The target is mechanosensory abnormality protein 6 (mec-6) from Caenorhabditis elegans.

Target sequence: DLNKRVYNHTPGPCRVLTDNYKGTAGMTYVESQKRVYITLGYGRAHDLKTKTGIAFYKTNRTDGRSQQEMYDLIEMTINWNGYEYKKEFIPTGIDSYSSSNGRVLLYVINAHPNHQCIHFFQIVESSKLNHRKAICDPSFSSLQDIAVVGPDRLFVTNMAAFGRGWAQILEFSLQTGQGAVYYYDGSKLSTAASSLIAPTGIGYDAKRRILYVGSMIRESIFAYKVAKDTTLELLYEMMLLTSPIGVFVESKTGDIWIAAHPVIHESAWHYTHPENQNIHSPSQILRIRIQEEGNSWVTTEPYANDGATISASSSVVFTDEQMLIGSSFGRLLHCDLTHSYIT

Starting nanobody, numbered sequentially along the chain: QVQLQESGGGLVQAGGSLRLSCAASGFTFTNYWMGWYRQAPGKEREFVATISGDSFTMYADSVKGRFTISRDNAKNTVYLQMNSLKPEDTAVYYCAREEHATGTTGMDVWGQGTQVTVSS

Predicted complex (target, then binder):
């Protein structure tokens, strides 16, 4: 629908946490630390001169910080341990693993246009990342997002087999699928699902062992059962009638939060002109609660904006009655939820 | 059947050394982080050390510098070399496999445990 209109609304009071960063593409919540980790610098960092990195937001609102301090982002210091990607690091998709002994691991996509990798980090000290390794496979042409299912075990979406340019445009125009979900089992990479049409966001419900994968072009979320041997069995498709980009699954409820682009041609235009701050695309956040697997679910829309406040939302996190919205093109938005979406 | 079996425990004098072993079967050993935990009488089980499939290691502060975790992926075995043992190291030591199956625990399979007693 090329003429779709977006009616602005919010779930409660919202504020922009920062304009200082040029892209807040991906986010992951680490409950044991009460922190949201955020990747920085993608959407306006078309050349390598823009600062990139990882920062976190502290979700605990009662820890004694002042009103000004409570919305601060804290940048992580990355120890690359001699790895050579410092000036070529364009972080986007991110996910985490926490253990009961306090260890936290981060997994981050480097969306470098010519050499895409997944980087493995350990969080050490309060705000330092130690780089452990990278996996950089020739099949990685357009990595989008990560879902962690165990330490060093993860699924990752690759949106198109042909990378970027005219071949990708043709692939999407014909609605043919050359996208995939890859699985890294701790030592080897394999294909978990193939022939997918523009897979984007991915999220894992560990309690139910269900993997949710967004398809931008089909405007849907696909739900897969993750078998004990980690093979995927398609269970059902939830049609959204909007293009999902980011997927976040609440650990406690299994509710699915989706960052979506309701006007795909405007977001596509922004992606082709990422440095142009006068181009805006609508941002939409959906929340889905499964009533009966495969049969019924309830969808609500906690946030929508015509793009003036935040353009082309790419990620969402909900925790502690707070919602964070990221965008590959800039700003990080924080909203308080006032209650009616929680049931 | 996923199984973990510890061995190598015993009685040792303070300052001494022991080497624990954990034999694993029933899964692709190299793909998993493996860990050692311990539980003293009347206390909760506590983390000791963990090792990734590619031998990246982490230790609890109380054992850092004294204990070394290692693995032999060809033999499906994880080891804990314990040096400079202290009486407070006395506990049942458990080997465990790390998994994120439910989102509520990091460890899904435990061994039976092996007793380590350090006399003063």
């Amino acid at each position: 629908d090329l003429n779709k209109r977006v009616y602005n609304h919010t779930p409660g009071p919202c504020r922009v946490l920062t304009d200082n960063y040029k892209g807040t593409a991906g986010m992951t919540y680490v409950e044991s630390q009460k922190r949201v980790y955020i990747t920085l610098g993608y959407g306006r960092a078309h050349d390598l001169k823009t600062k990139t990195g990882i920062a976190f937001y502290k979700t605990n609102r009662t820890d004694g910080r002042s009103q000004q301090e409570m919305y601060d982002l804290i940048e992580m210091t990355i120890n690359w341990n001699g790895y050579e990607y410092k000036k070529e690091f364009i972080p986007t998709g991110i996910d985490s693993y926490s253990s009961s002994n306090g260890r936290v691991l981060l997994y981050v996509i480097n969306a470098h246009p010519n050499h895409q990798c997944i980087h493995f980090f350990q969080i050490v000290e309060s705000s330092k990342l130690n780089h452990r390794k990278a996996i950089c496979d020739p099949s990685f042409s357009s990595l989008q997002d990560i879902a962690v299912v165990g330490p060093d075990r993860l699924f990752v979406t690759n949106m198109a087999a042909f990378g970027r340019g005219w071949a990708q445009i043709l692939e999407f125009s014909l609605q043919t699928g050359q996208g995939a979900v890859y699985y890294y089992d701790g030592s080897k990479l394999s294909t978990a699902a193939s022939s997918l049409i523009a897979p984007t966001g991915i999220g894992y419900d560990a309690k139910r062992r269900i993997l949710y994968v967004g398809s931008m072009i089909r405007e849907s979320i696909f739900a897969y059962k993750v078998a004990k041997d980690t093979t995927l069995e398609l269970l059902y498709e939830m049609m959204l009638l909007t293009s999902p980009i980011g997927v976040f699954v609440e650990s406690k409820t299994g509710d699915i939060w989706i960052a979506a682009h309701p006007v795909i041609h405007e977001s596509a235009w922004h992606y082709t002109h990422p440095e142009n701050q006068n181009i805006h695309s609508p941002s939409q956040i959906l929340r889905i609660r499964i009533q009966e697997e495969g049969n019924s679910w309830v969808t609500t829309e906690p946030y929508a904006n015509d793009g003036a406040t935040i353009s082309a939302s790419s990620s969402v996190v909900f925790t502690d009655e707070q919602m964070l919205i990221g965008s590959s093109f800039g700003r990080l938005l924080h909203c308080d939820l006032t209650h009616s979406y929680i049931t | 059947q996923v199984q973990l079996q510890e061995s190598g425990g015993g009685l040792v004098q303070a300052g001494g050394s022991l080497r624990l072993s954990c034999a694993a079967s029933g899964f692709t050993f190299t793909n998993y982080w493996m860990g050692w935990y311990r539980q003293a009488p009347g206390k909760e089980r506590e983390f000791v050390a963990t090792i990734s499939g590619d031998s990246f290691t982490m230790y609890a502060d109380s054992v850092k510098g004294r204990f070394t975790i290692s693995r032999d992926n060809a033999k499906n075995t994880v080891y804990l070399q314990m040096n400079s043992l202290k009486p407070e190291d006395t506990a049942v030591y458990y080997c465990a496999r790390e998994e994120h199956a439910t989102g509520t625990t990091g460890m899904d399979v435990w061994g039976q445990g092996t007793q380590v007693t350090v006399s003063s």

Every structure and binding effect described here is predicted by computation, not measured.

The first mutant, E99A in the nanobody's CDR3, ranks far worse than the starting design, which serves as the parent until a mutant outranks it. Binder E99 forms a salt bridge with target R153, which alanine cannot make. The mutant has no reliable modelled position on the target, so the drop cannot be pinned on that bridge.

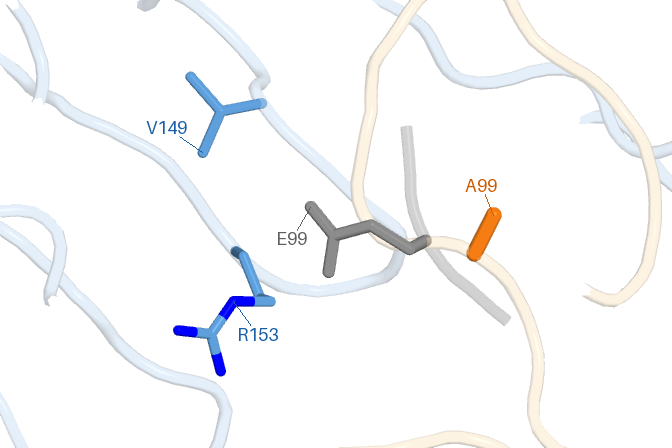
E99A with target V149 and R153, showing the old side chain in gray, the new one in orange and target residues in blue. Here and below, any dashes link polar atoms that lie close in one sampled model; the discussion ignores those that don't recur across predictions.

With E98L, one position earlier, predicted binding is much weaker. Binder E98 forms a salt bridge with target R103, hydrogen-bonds to target Y97 and rests against Y97 and P151. Leucine offers bulk but neither polar interaction, which may be why no dependable complex emerges.

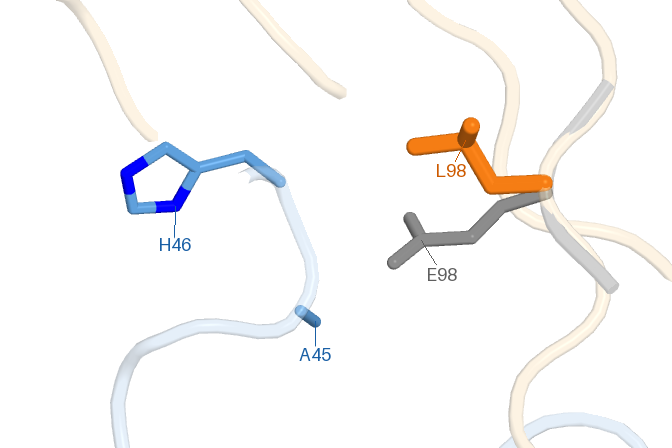
E98L with target A45 and H46, the parent overlaid on the mutant's pose.

E99N scores far below the parent. Asparagine is polar, but it is shorter than glutamate and lacks the charge that pairs with target R153. As with alanine, the nanobody's placement is too uncertain to read contacts from.

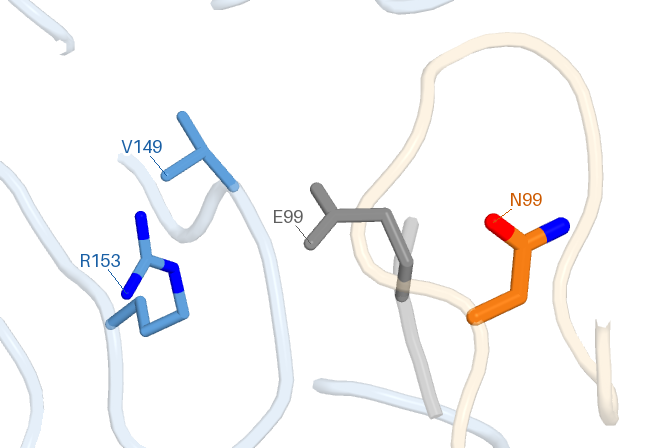
E99N with target V149 and R153.

E99G is favored by the calculation and becomes the parent. Glycine also gives up the salt bridge to target R153, and it only grazes target Y97, G150 and P151. Elsewhere, binder F56 and M58 pick up contacts with target N130 and G102 respectively, while binder D54 loses its bridge to target K133. Alanine, asparagine and glycine all remove the charge, so charge alone cannot explain this position. More likely, CDR3 benefits from glycine's backbone freedom or from the room left by having no side chain.

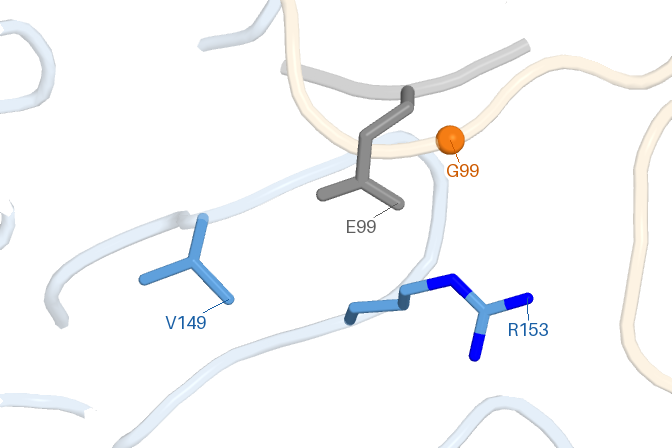
E99G with target V149 and R153.

H100W, also in CDR3, ranks about level with the parent and is not kept. Histidine hydrogen-bonds to the backbone of target V149. Tryptophan instead lies against target V149, F155, Y183, Y204, R209, V226 and T230 and hydrogen-bonds to Y204, while the backbone of binder E98 and G99 gains bonds to target R153. However, binder F56 loses contact with target N130 and R132, so gains in one loop may be offset in another.

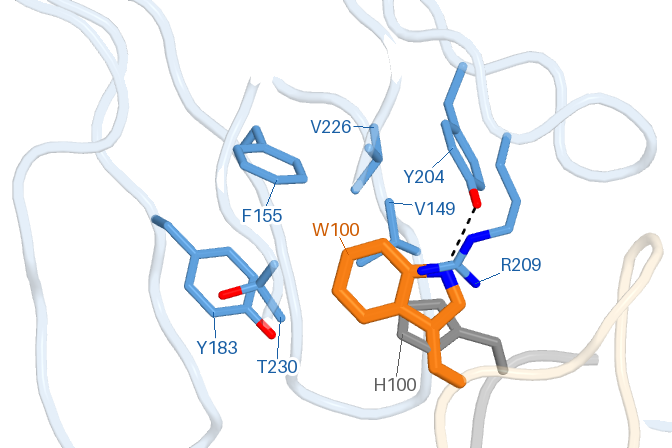
H100W with target V149, F155, Y183, Y204, R209, V226 and T230.

With M58Y in CDR2, predicted affinity rises sharply, and the replacement joins E99G in the parent. Methionine rests on target G102 and R103. Tyrosine keeps those contacts, extends to target N101 and hydrogen-bonds to the backbone of N101 and G102. A rigid ring with a polar tip plausibly suits this turn, where backbone groups are within reach. Nearby, the backbone of binder T57 gains a hydrogen bond to target Q122, while binder F56 loses its packing against target Q122 and N130.

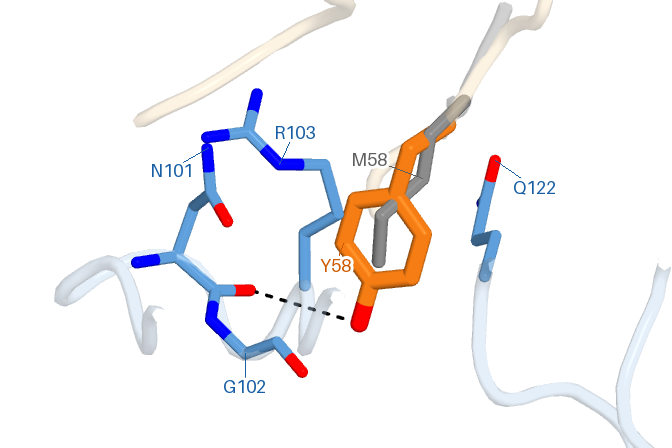
M58Y with target N101, G102, R103 and Q122.

D54E+A101R is strongly disfavored by the calculation. In the parent, CDR2 residue D54 forms a salt bridge with target R132 while sitting near the like charge of target D152, and CDR3 residue A101 makes a backbone-to-backbone hydrogen bond with target V149. The longer acid might fit poorly among those charges, or arginine might be too large or too positive for its site. No trustworthy pose results, and neither replacement can be blamed individually.

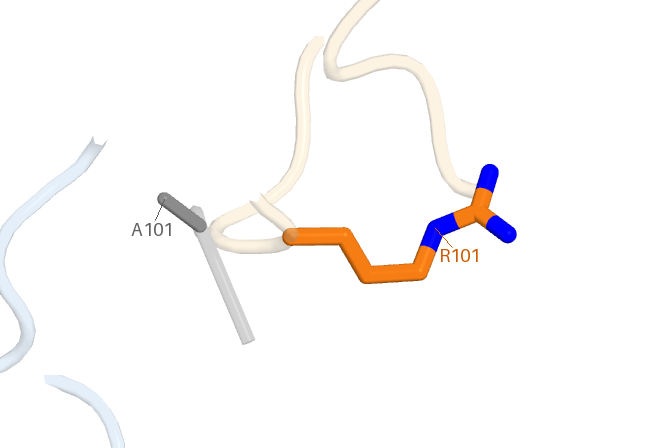
A101R from D54E+A101R, the parent overlaid on the mutant's pose.

Y58H leaves predicted binding essentially unchanged, and the parent keeps tyrosine. Histidine covers the same target residues, N101, G102 and R103, with hydrogen bonds to the backbone of N101 and R103 in place of N101 and G102. Binder E98 also gains a hydrogen bond to target S99. The tie suggests that either ring supplies what this site rewards: a flat face and a hydrogen-bonding group.

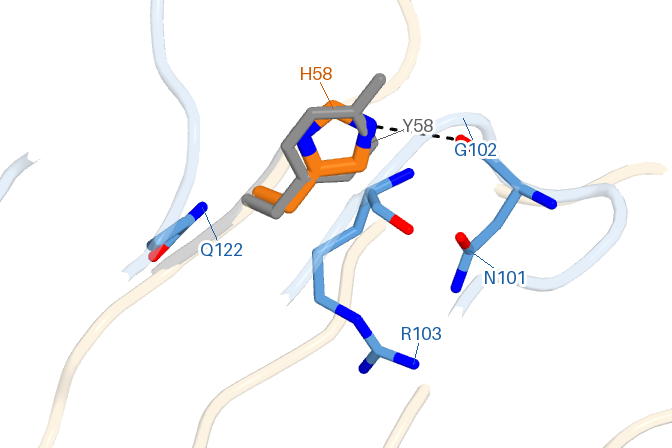
Y58H with target N101, G102, R103 and Q122.

W33I, in CDR1, ranks far below the parent. The tryptophan lies against target R103, L105, R132 and P151 and hydrogen-bonds to target D152. Isoleucine is hydrophobic too, but its side chain cannot make that bond and probably cannot span the patch. The calculation finds no convincing placement for this mutant.

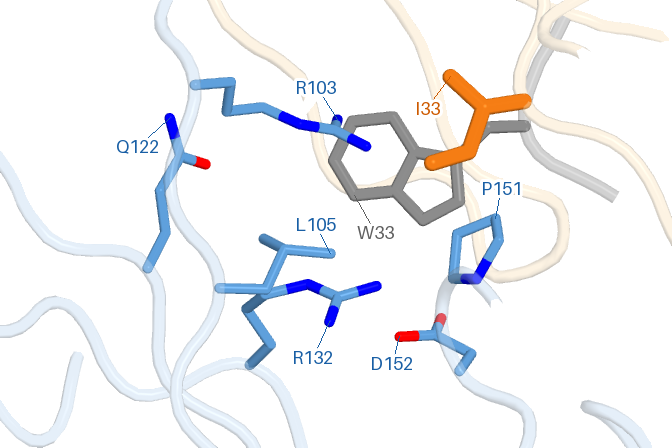
W33I with target R103, L105, Q122, R132, P151 and D152.

F56W, in CDR2, scores about the same as the parent and is not carried forward. Phenylalanine leans on target R132, and the larger tryptophan reaches target N130 as well. Binder H100 gains a hydrogen bond to target R209, as does the backbone of binder T104 to target S100, but binder T57 loses its bond to target Q122. The smaller aromatic ring appears sufficient here.

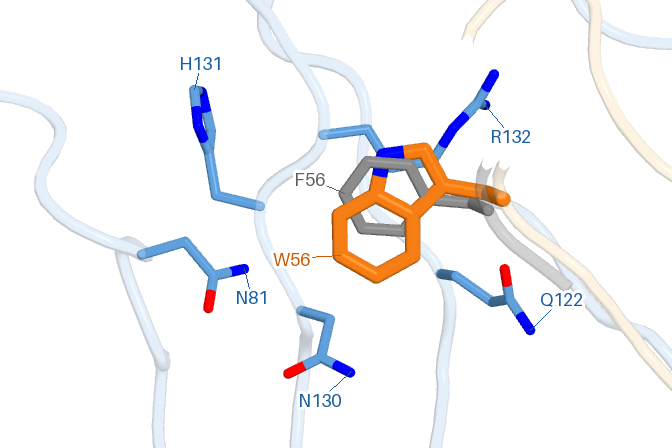
F56W with target N81, Q122, N130, H131 and R132.

For A101L, predicted binding is stronger, and the parent now carries E99G+M58Y+A101L. Leucine preserves alanine's backbone hydrogen bond with target V149, adds one from its backbone to target Y204, and nestles against target V149, R209, K228 and T230. It probably fills space lined by the valine and the nonpolar parts of those other side chains. Across the interface, binder W33 regains packing with target D152, binder D54 regains its bridge to target K133, and binder E98 hydrogen-bonds to target S99. The losses include hydrogen bonds from binder T57 to target Q122 and from binder Y58 to target N101.

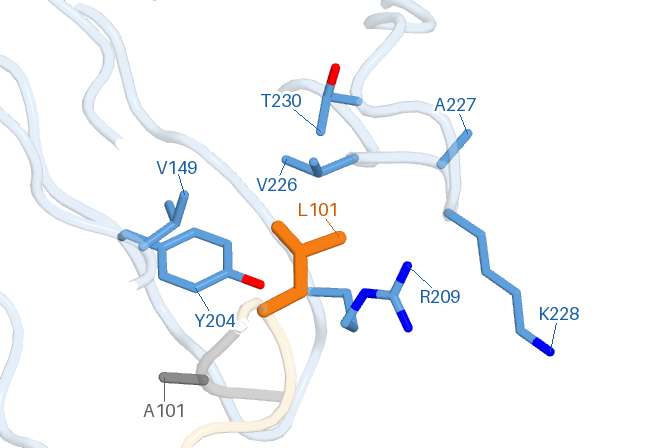
A101L with target V149, Y204, R209, V226, A227, K228 and T230.

With D54K+L101W, predicted affinity falls steeply. Binder D54 pairs with target R132 and K133, so lysine would bring a positive charge to positive neighbors. Tryptophan may also overfill the space that binder L101 occupies beside target V149 and R209. Both explanations are tentative, because the replacements come together and the modelled complex is unreliable.

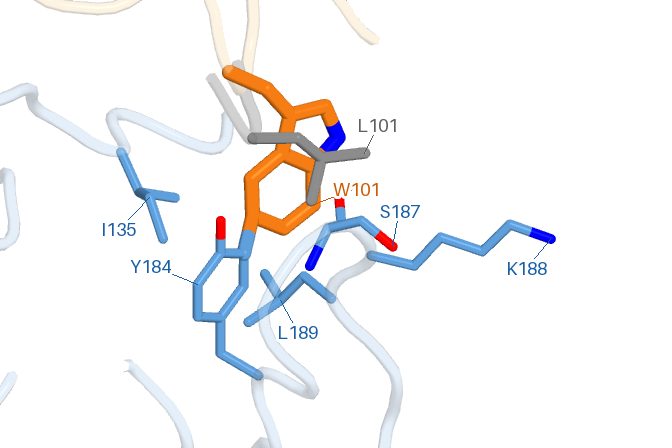
L101W from D54K+L101W with target I135, Y184, S187, K188 and L189, the parent overlaid on the mutant's pose.

Y32D, in CDR1, ranks worse than the parent. Tyrosine lies against target R153, whereas aspartate forms a salt bridge with it. Binder N31 trades its hydrogen bonds to target R153 and S187 for other contacts along target D185, G186 and S187, and binder W33 loses packing against target D152. The new charge pair apparently does not repay the loss of the ring and the changes around it.

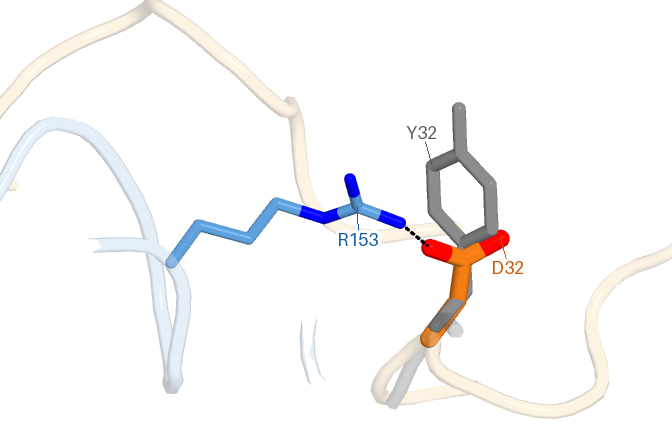
Y32D with target R153.

S52Y, in CDR2, scores far below the parent. Serine only brushes target R132 and D152, while tyrosine presses against R132 and hydrogen-bonds to target K133. Binder T57, Y58 and T102 also gain contacts, but CDR1 suffers: binder W33 loses its hydrogen bond to target D152, binder Y32 its contact with target R153, and binder N31 its bond to target S187. The added bulk probably pushes that loop out of place.

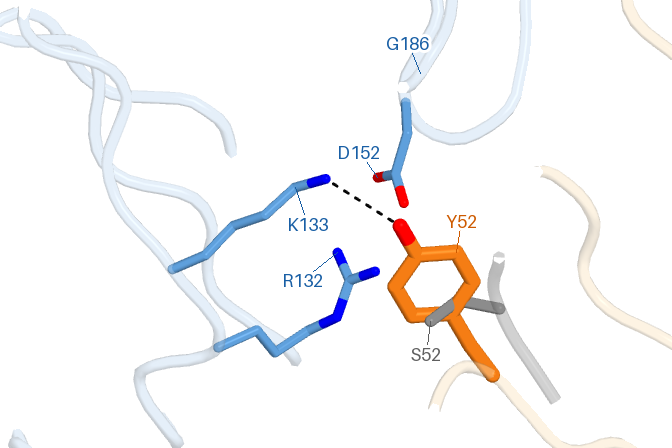
S52Y with target R132, K133, D152 and G186.

The best design overall is M58Y+E99G+A101L, which ranks far above the start and has a confidently predicted interface.

Final sequence: QVQLQESGGGLVQAGGSLRLSCAASGFTFTNYWMGWYRQAPGKEREFVATISGDSFTYYADSVKGRFTISRDNAKNTVYLQMNSLKPEDTAVYYCAREGHLTGTTGMDVWGQGTQVTVSS

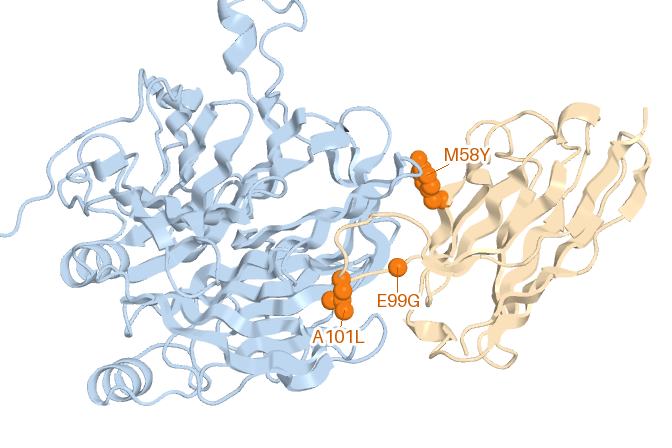
The whole final complex, with the target in pale blue, the binder in pale orange and the replacements M58Y, E99G and A101L as orange spheres.

Against this target, the predictions favor aromatic packing from CDR1 and CDR2. Binder W33 covers target R103, L105 and P151 and hydrogen-bonds to D152, while binder Y32 rests on target R153 and binder N31 bonds to target D185 and S187. Binder position 58 does best with a polar ring, tyrosine or histidine, against target N101 to R103. Acids at binder positions 98 and 54 meet target R103 and the target R132/K133 pair respectively, although D54 is never varied alone. In CDR3, glycine is favored at 99 and a medium-sized hydrophobic side chain, leucine, at 101.

The predictions argue against swapping binder W33 or E98 for the aliphatic residues tried, against alanine or asparagine at 99, against aspartate at 32 and against a bulky ring at 52. The pairs D54E+A101R and D54K+L101W are also best avoided. Tryptophan at binder position 56 or 100 touches more of the target without a predicted benefit, so a new contact is best judged together with what the rest of the interface gives up.